An aspartate in a loop between helices is the landmark of this site, with another aspartate close by and leucine-bearing helices alongside. The target is an Hpt domain-containing protein from a Calditrichota bacterium, and the binder is a nanobody. Every structure and binding effect described here is predicted by computation, not measured.

Target sequence: MGEVLNREELMARVDNDLELLGELIELYREDAPELLEQVRKAIEEHHGPNLKHYAHTLKGAVGNFCAQRAYELAYKLEKAGAENDFSTAAQDYQALVEELQRVEQALDGLASECAAGSSV

Starting nanobody: QVQLQESGGGLVQAGGSLRLSCAASGTFRYILSMGWYRQAPGKERELVASIKSGGTTNYADSVKGRFTISRDNAKNTVYLQMNSLKPEDTAVYYCAVEGIPRGGSGTPDDYWGQGTQVTVSS

Structure prediction before any mutation:
């Protein structure tokens, strides 16, 4: 039961630049739903190369927010795709969906801070 | 398409100075950090200096007090002022950018220049 996002590490990564953080949140929200859907489809189809590809991209996206649990779940799915081993993929996908919901809630809080801090 | 163009390298005597510059052609939606790496023959590429979007800098111990990194965000350009140069500074210097290109969506990625040779004679 760790933090959903390592906030201290995240702020160091963006150099306390709230405008940058806000833009990263926007880009994530533009991309993440399709990435997650493609992961789901790859698991349903048992498509190892696609699972590897889309899980890798999602791993990078959540890694940018220092979301350790989401990162680990995406990495597990990436390995499942690379190894063509779908034995736990449905479970891992469901856990990832639940963790991404927690990530989204954390990003809502951060987005509010970015808007307040960068109001012009 | 993103390209990084280094300039300012060359041959200089020990104790001299050079100023490297690196301009990104094309556009970035956002740049998280810019920096300089160097690689001497037979050695691994090493960080020389970096500067983050908020202005925080990081320097290799071997160049602290002699090199200064700066950036011009309006021109997407990073500079490395290299003073009190030593023969051991001889290397190919590479510009590096961590950023998101315009027209792309997704996570930031790393972009590298072609490198510029710096040679310091004794």
């Amino acid at each position: 039961m760790g933090e959903v996002l390592n906030r201290e590490e995240l702020m160091a990564r963006v150099d306390n630049d709230l405008e940058l953080l806000g833009e990263l949140i926007e880009l994530y929200r533009e991309d993440a739903p399709e990435l997650l859907e493609q992961v789901r489809k790859a698991i349903e189809e048992h498509h190892g190369p696609n699972l590897k590809h889309y899980a890798h991209t999602l791993k990078g996206a959540v890694g940018n927010f220092c979301a350790q649990r989401a990162y680990e779940l995406a990495y597990k799915l990436e390995k499942a795709g690379a190894e063509n081993d779908f034995s736990t993929a449905a479970q891992d996908y469901q856990a990832l969906v639940e963790e991404l919901q927690r990530v989204e809630q954390a990003l809502d809080g951060l987005a509010s801070e970015c808007a307040a801090g960068s109001s012009v | 398409q993103v390209q990084l163009q280094e300039s300012g390298g060359g041959l200089v005597q020990a104790g001299g100075s050079l100023r490297l510059s690196c301009a990104a052609s094309g556009t970035f939606r956002y740049i998280l950090s810019m920096g300089w790496y160097r690689q001497a023959p037979g050695k691994e590429r090493e960080l020389v200096a970096s500067i983050k979007s908020g202005g925080t800098t990081n320097y290799a111990d071997s160049v602290k007090g002699r090199f200064t990194i700066s950036r011009d965000n309006a021109k997407n350009t990073v500079y490395l002022q290299m003073n009190s140069l030593k023969p051991e500074d001889t290397a190919v210097y590479y510009c590096a950018v961590e950023g998101i290109p315009r027209g792309g969506s997704g996570t930031p990625d790393d972009y590298w220049g072609q490198g510029t040779q710096v040679t310091v004679s004794s």

Residues are numbered sequentially along each chain, without an antibody numbering scheme, and all changes are in the binder.

At the start, the binder's CDR2 meets the target's loop: Gly54, Gly55 and Thr56 hydrogen-bond to target Asp15, and Ser53 to target Asp17. In CDR1, Tyr30 lies against target Leu20 and Glu23, while Arg29 pairs with target Glu30. CDR3 reaches target Leu27 and Asn64. This is the first working design, and each new design is built from the current one and compared with it.

## Design 1: G54E and P108E

With G54E in CDR2 and P108E in CDR3, predicted affinity is far lower. Gly54 had offered its backbone to target Asp15, and Pro108 had rested against target Asn64; now the complex cannot be modelled reliably. Extra negative charge near the target's aspartates may be unwelcome, but either change could be responsible. Both are dropped.

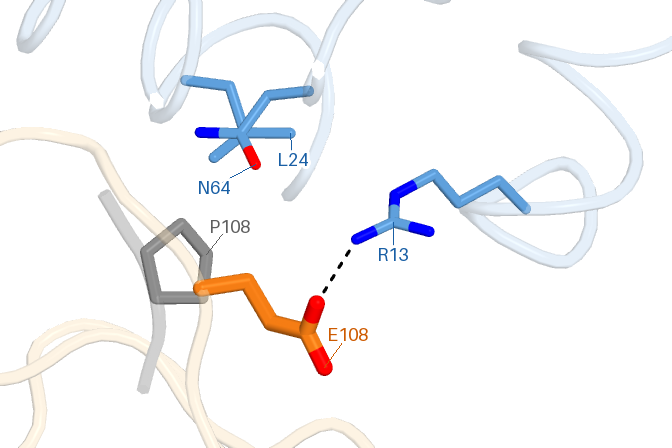
P108E near target Arg13, Leu24 and Asn64, with the old side chain gray, the new one orange and target residues blue. These views use one predicted model apiece and draw its polar contacts as dashes; the description keeps to bonds found in a majority of the models.

## Design 2: G54F

G54F alone is predicted to bind worse and is not kept. No dependable pose emerges to show what becomes of the backbone hydrogen bond to target Asp15. Glycine permits backbone angles that other residues resist, and this part of CDR2 may need that freedom.

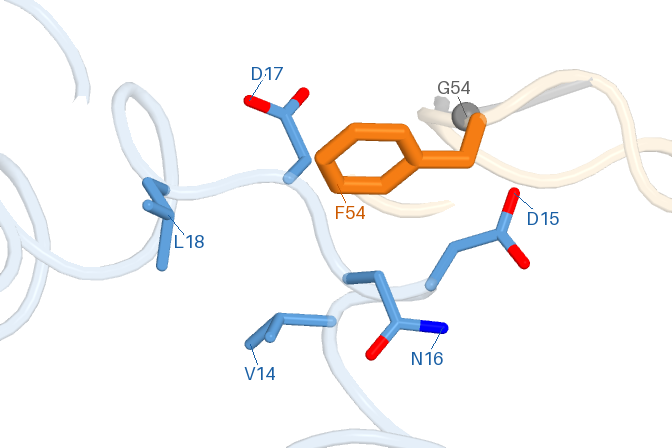
G54F laid onto the earlier design's pose, beside target Asp15, Asn16 and Asp17.

## Design 3: G106S

G106S, in CDR3, scores about level with the working design. The glycine had no consistent partner, whereas the serine touches target Leu27. A small polar side chain probably gains little against a leucine, and the change is left behind.

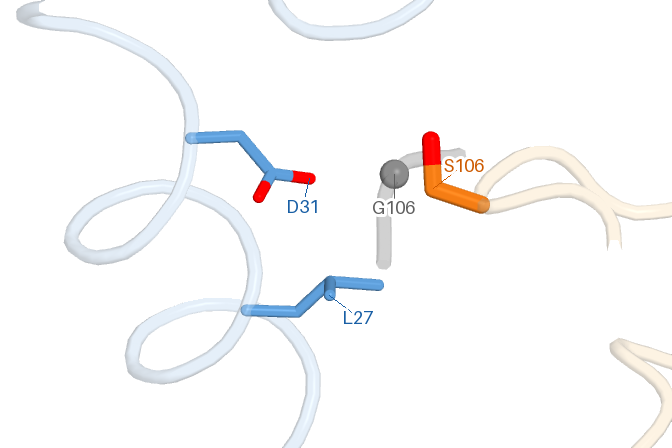
G106S with target Leu27 and Asp31.

## Design 4: G55E

Predicted affinity is essentially unchanged by G55E. The glutamate keeps the glycine's backbone hydrogen bond to target Asp15. Because that bond needs no side chain, this CDR2 position can apparently tolerate even an acid. The working design retains Gly55.

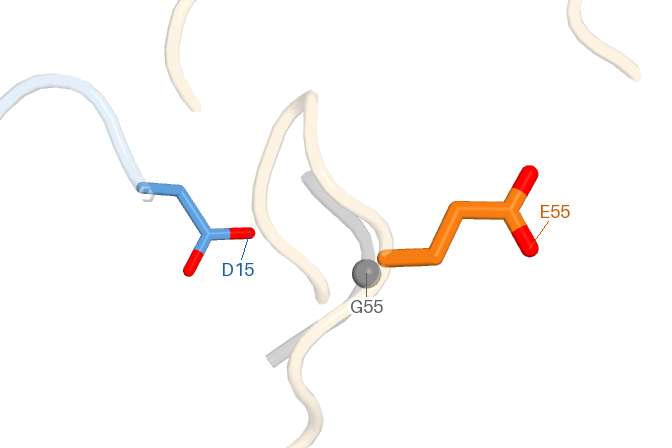
G55E beside target Asp15.

## Design 5: P101G and T107V

Together, the CDR3 changes P101G and T107V are expected to make little difference. Position 101 has no lasting contact with the target as either residue. Valine at 107, similar in shape to threonine but nonpolar, turns a glancing contact with target Gly60 into a closer one. Neither change is adopted.

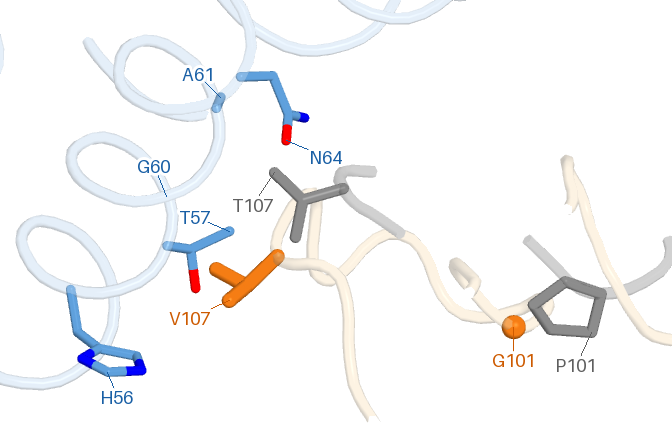
T107V and P101G, with target Thr57, Gly60, Ala61 and Asn64.

## Design 6: P108A

P108A is predicted to bind better. Proline lay against target Asn64, whereas alanine hydrogen-bonds to it through the backbone. Replacing proline frees a backbone NH and relaxes the chain, either of which could help it meet the asparagine's amide. Elsewhere, binder Ser53 gains a hydrogen bond to the backbone of target Val14, and binder Arg29 eases away from target Leu27. This becomes the working design.

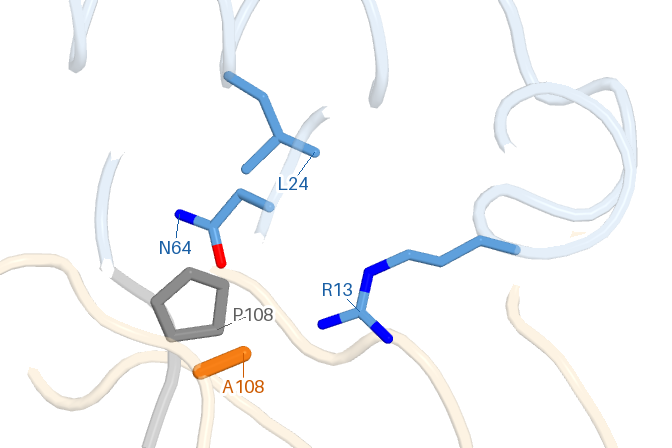
P108A with target Arg13, Leu24 and Asn64.

## Design 7: K52G and G106V

Combining K52G in CDR2 with G106V in CDR3 gives higher predicted affinity. Lys52 had leaned on target Asp15, which the glycine only grazes. Gly106 by now has a backbone hydrogen bond to target Asn64; valine preserves it and adds contact with target Asp31. Binder Ser53 also settles against target Asp17. More room in CDR2 or better filling by CDR3 could explain the gain, so neither change gets sole credit. Both are carried forward.

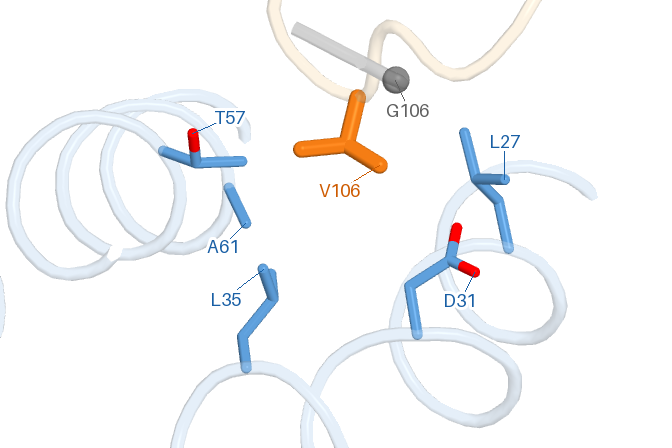
G106V with target Leu27, Asp31, Thr57 and Ala61.

## Design 8: L32Y and S53R

The design carrying L32Y in CDR1 and S53R in CDR2 is expected to be a much weaker binder. Leu32 had sat against target Arg13, and Ser53 had hydrogen-bonded to target Asp17. With both enlarged, no trustworthy pose is found. Arginine might seem a natural partner for an aspartate, but complementary charge helps only if the side chain fits. The pair is discarded.

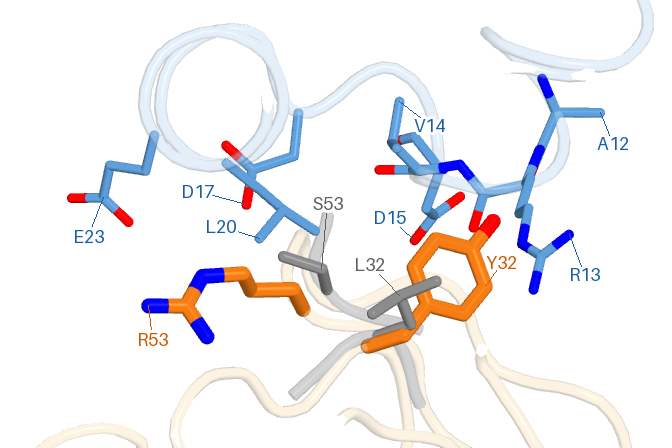
L32Y and S53R laid onto the earlier design's pose, near target Arg13, Asp15 and Asp17.

## Design 9: Y30F and T107V

Y30F in CDR1 with T107V in CDR3 leaves predicted affinity about where it was. Tyr30 touches target Leu20, Glu23, Leu24 and Leu27, and phenylalanine keeps all but Leu24. Valine meets target Gly60 as threonine does. The ring at 30 seems to matter more than its hydroxyl, although the two changes could offset each other. The working design stands.

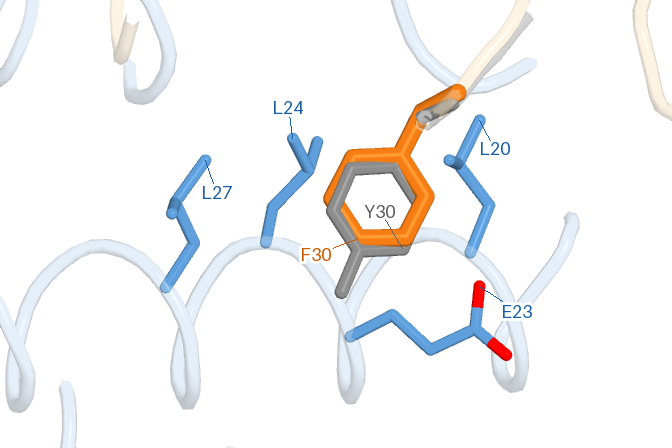
Y30F against target Leu20, Glu23, Leu24 and Leu27.

## Design 10: T107A

T107A scores above the working design and takes its place. Alanine lies against target Gly60 just as threonine did, while binder Ile100 loses contact with target Leu27, so the contacts do not explain the gain. Glycine leaves a helix surface exposed, and a lone methyl may approach it more comfortably than branched threonine or valine.

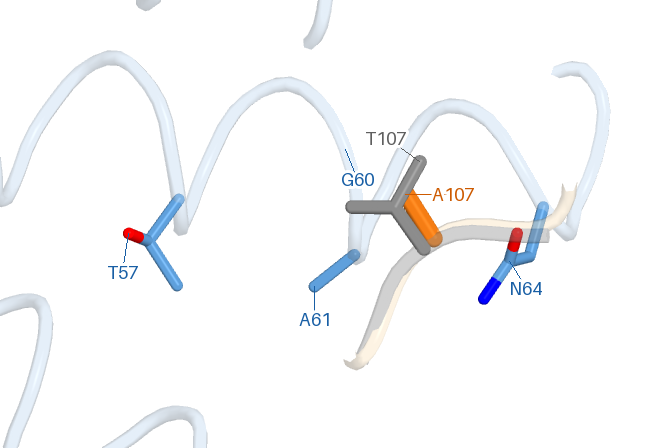
T107A with target Thr57, Gly60, Ala61 and Asn64.

## Design 11: L32Y

On its own, L32Y is expected to hurt binding greatly. Tyrosine keeps leucine's contact with target Arg13 and also reaches target Leu24, while binder Arg29 returns to target Leu27. More contact evidently need not mean a better fit; the ring may crowd a space suited to leucine. Leu32 stays.

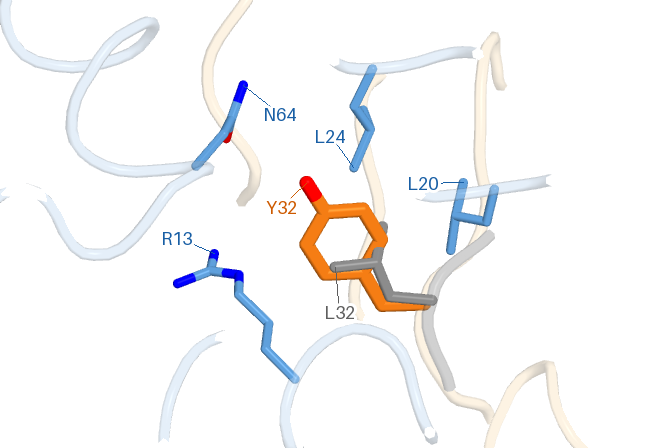
L32Y among target Arg13, Leu20, Leu24 and Asn64.

## Design 12: L32Q and E98R

Predicted affinity is much lower with L32Q in CDR1 and E98R in CDR3. Glutamine gives up leucine's contact with target Arg13 and hydrogen-bonds to target Asp17 instead. Glu98 had formed a salt bridge with Arg13, which the incoming arginine, of like charge, scarcely reaches. Binder Arg29 again meets target Leu27. Losing both holds on Arg13 is a plausible cause, though their shares cannot be separated. Neither change is kept.

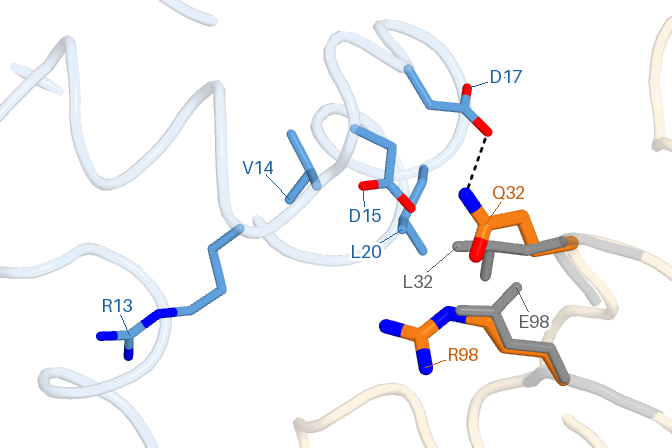
L32Q and E98R near target Arg13 and Asp17, with the old binder laid onto the new pose.

## Design 13: Y30R and G54R

Y30R in CDR1 plus G54R in CDR2 scores below the working design. Arg30 forms a salt bridge with target Glu23 and still touches Leu20, but loses tyrosine's contacts with Leu24 and Leu27. Arg54 keeps the backbone bond to target Asp15, lies against Asp15 and Asp17, and hydrogen-bonds to the Asn16 backbone. Binder Ser53 adds a backbone bond to Asp15. These polar gains may not repay the loss of the ring or of glycine's flexibility, and the pair is set aside.

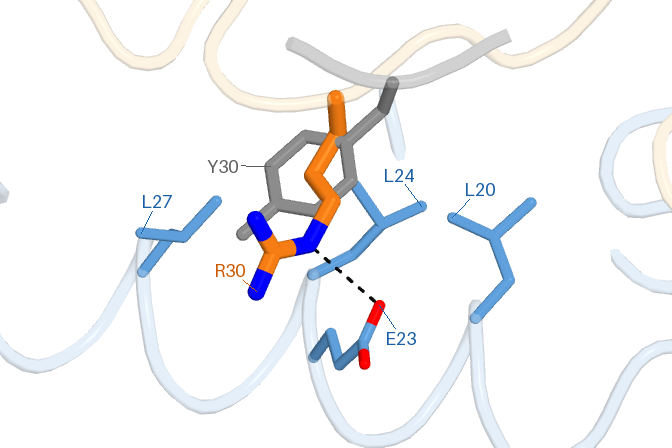
Y30R with target Leu20, Glu23, Leu24 and Leu27.

## Design 14: S53M

S53M is predicted to bind far worse. Serine had nestled against target Asp17, hydrogen-bonding to it and to the Val14 backbone. Methionine loses all of this and touches target Leu20 instead, while binder Arg29 regains target Leu27. A short hydroxyl-bearing side chain appears to suit this polar nook much better than a long one, so Ser53 remains.

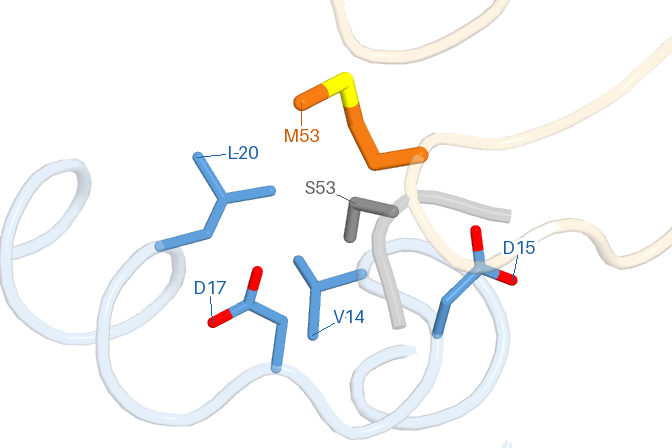
S53M near target Val14, Asp15, Asp17 and Leu20.

## Design 15: L32H and A107G

L32H in CDR1 and A107G in CDR3 are together expected to hurt severely. Leucine had contacted target Arg13 and alanine target Gly60, but the new complex has no credible pose to inspect. Histidine may fit poorly, as tyrosine seems to, or the methyl at 107 may be missed. Both changes are dropped.

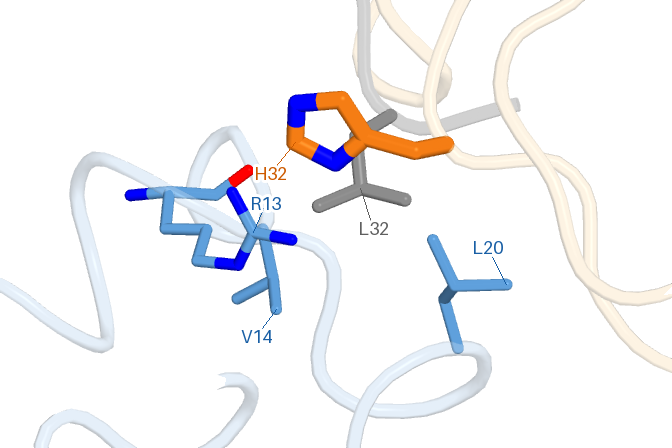
L32H near target Arg13, Val14 and Leu20.

## Design 16: A108T

A108T is expected to give a weaker binder. Threonine retains alanine's backbone hydrogen bond to target Asn64 and adds one from its side chain, and binder Val106 now touches target Leu27. The contacts alone do not account for the loss, though a branched residue may constrain CDR3 unfavorably. Ala108 is retained.

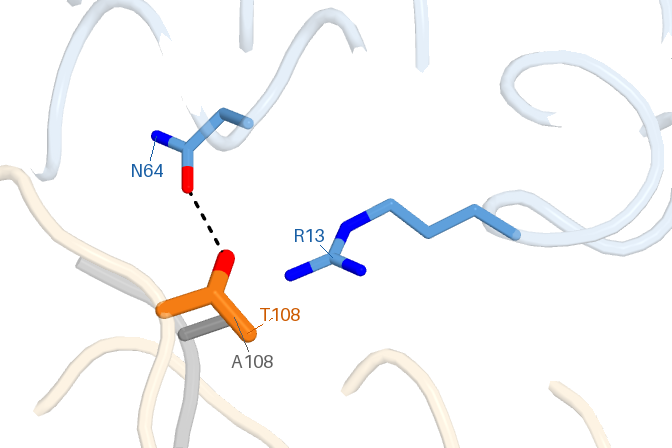
A108T with target Arg13 and Asn64.

## Design 17: R29Y and G52I

With R29Y in CDR1 and G52I in CDR2, the design scores far below the working one. Arg29 only brushed target Leu27, and Gly52 only brushed target Asp15, yet replacing them leaves no reliable pose. Light contact does not guarantee room for a bulky hydrophobic group. Which change does the damage is unresolved, and neither is kept.

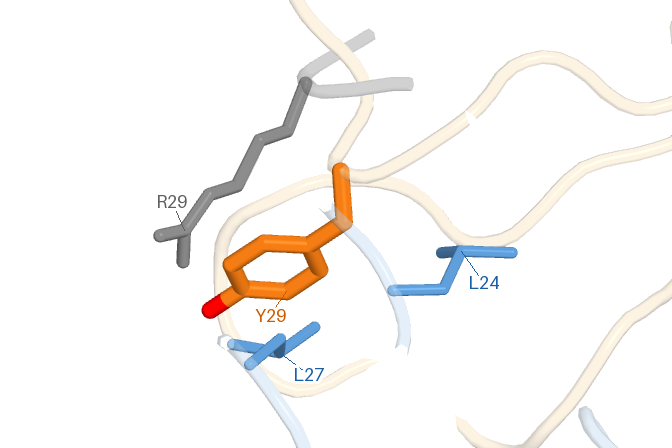
R29Y laid onto the earlier design's pose, near target Leu24 and Leu27.

## What the target wants from a binder

The best overall is Design 10, carrying K52G, G106V, T107A and P108A. It is predicted to bind far better than the starting nanobody, and its interface is modelled with moderate confidence.

Final nanobody: QVQLQESGGGLVQAGGSLRLSCAASGTFRYILSMGWYRQAPGKERELVASIGSGGTTNYADSVKGRFTISRDNAKNTVYLQMNSLKPEDTAVYYCAVEGIPRGGSVAADDYWGQGTQVTVSS

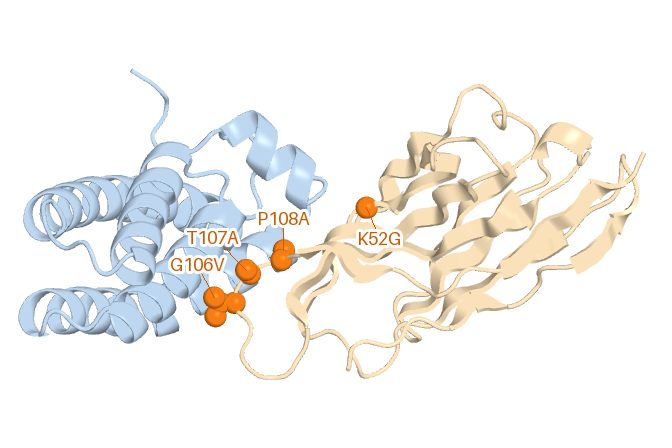
The whole final complex, with the target pale blue, the binder pale orange and side chains that differ from the start as orange spheres.

At the target's acidic loop, the predictions favor a compact CDR2. Binder Ser53 hydrogen-bonds to target Asp17 and the Val14 backbone, while the backbone of binder residues 54 to 56 and the Thr56 hydroxyl hold target Asp15. Glycine is favored at 54 and accommodated at 52, and position 55 tolerates glutamate.

On the neighboring helices, they favor an aromatic ring at binder position 30, over target Leu20, Glu23, Leu24 and Leu27. Target Arg13 is best served by binder Leu32 alongside it and the negative charge of binder Glu98.

In CDR3, they favor small nonpolar residues: Val106 against target Ala61 in the final model, Ala107 against target Gly60, and Ala108, whose backbone joins that of Val106 in hydrogen-bonding to target Asn64.

The clearest things to avoid are tyrosine at binder position 32, a long side chain at 53, phenylalanine at 54, and proline or threonine at 108. Reversing the charge at 98 is also suspect, though it was tried only with another change. Across this site, the predictions favor close fit and backbone hydrogen bonds over larger side chains that merely add contacts.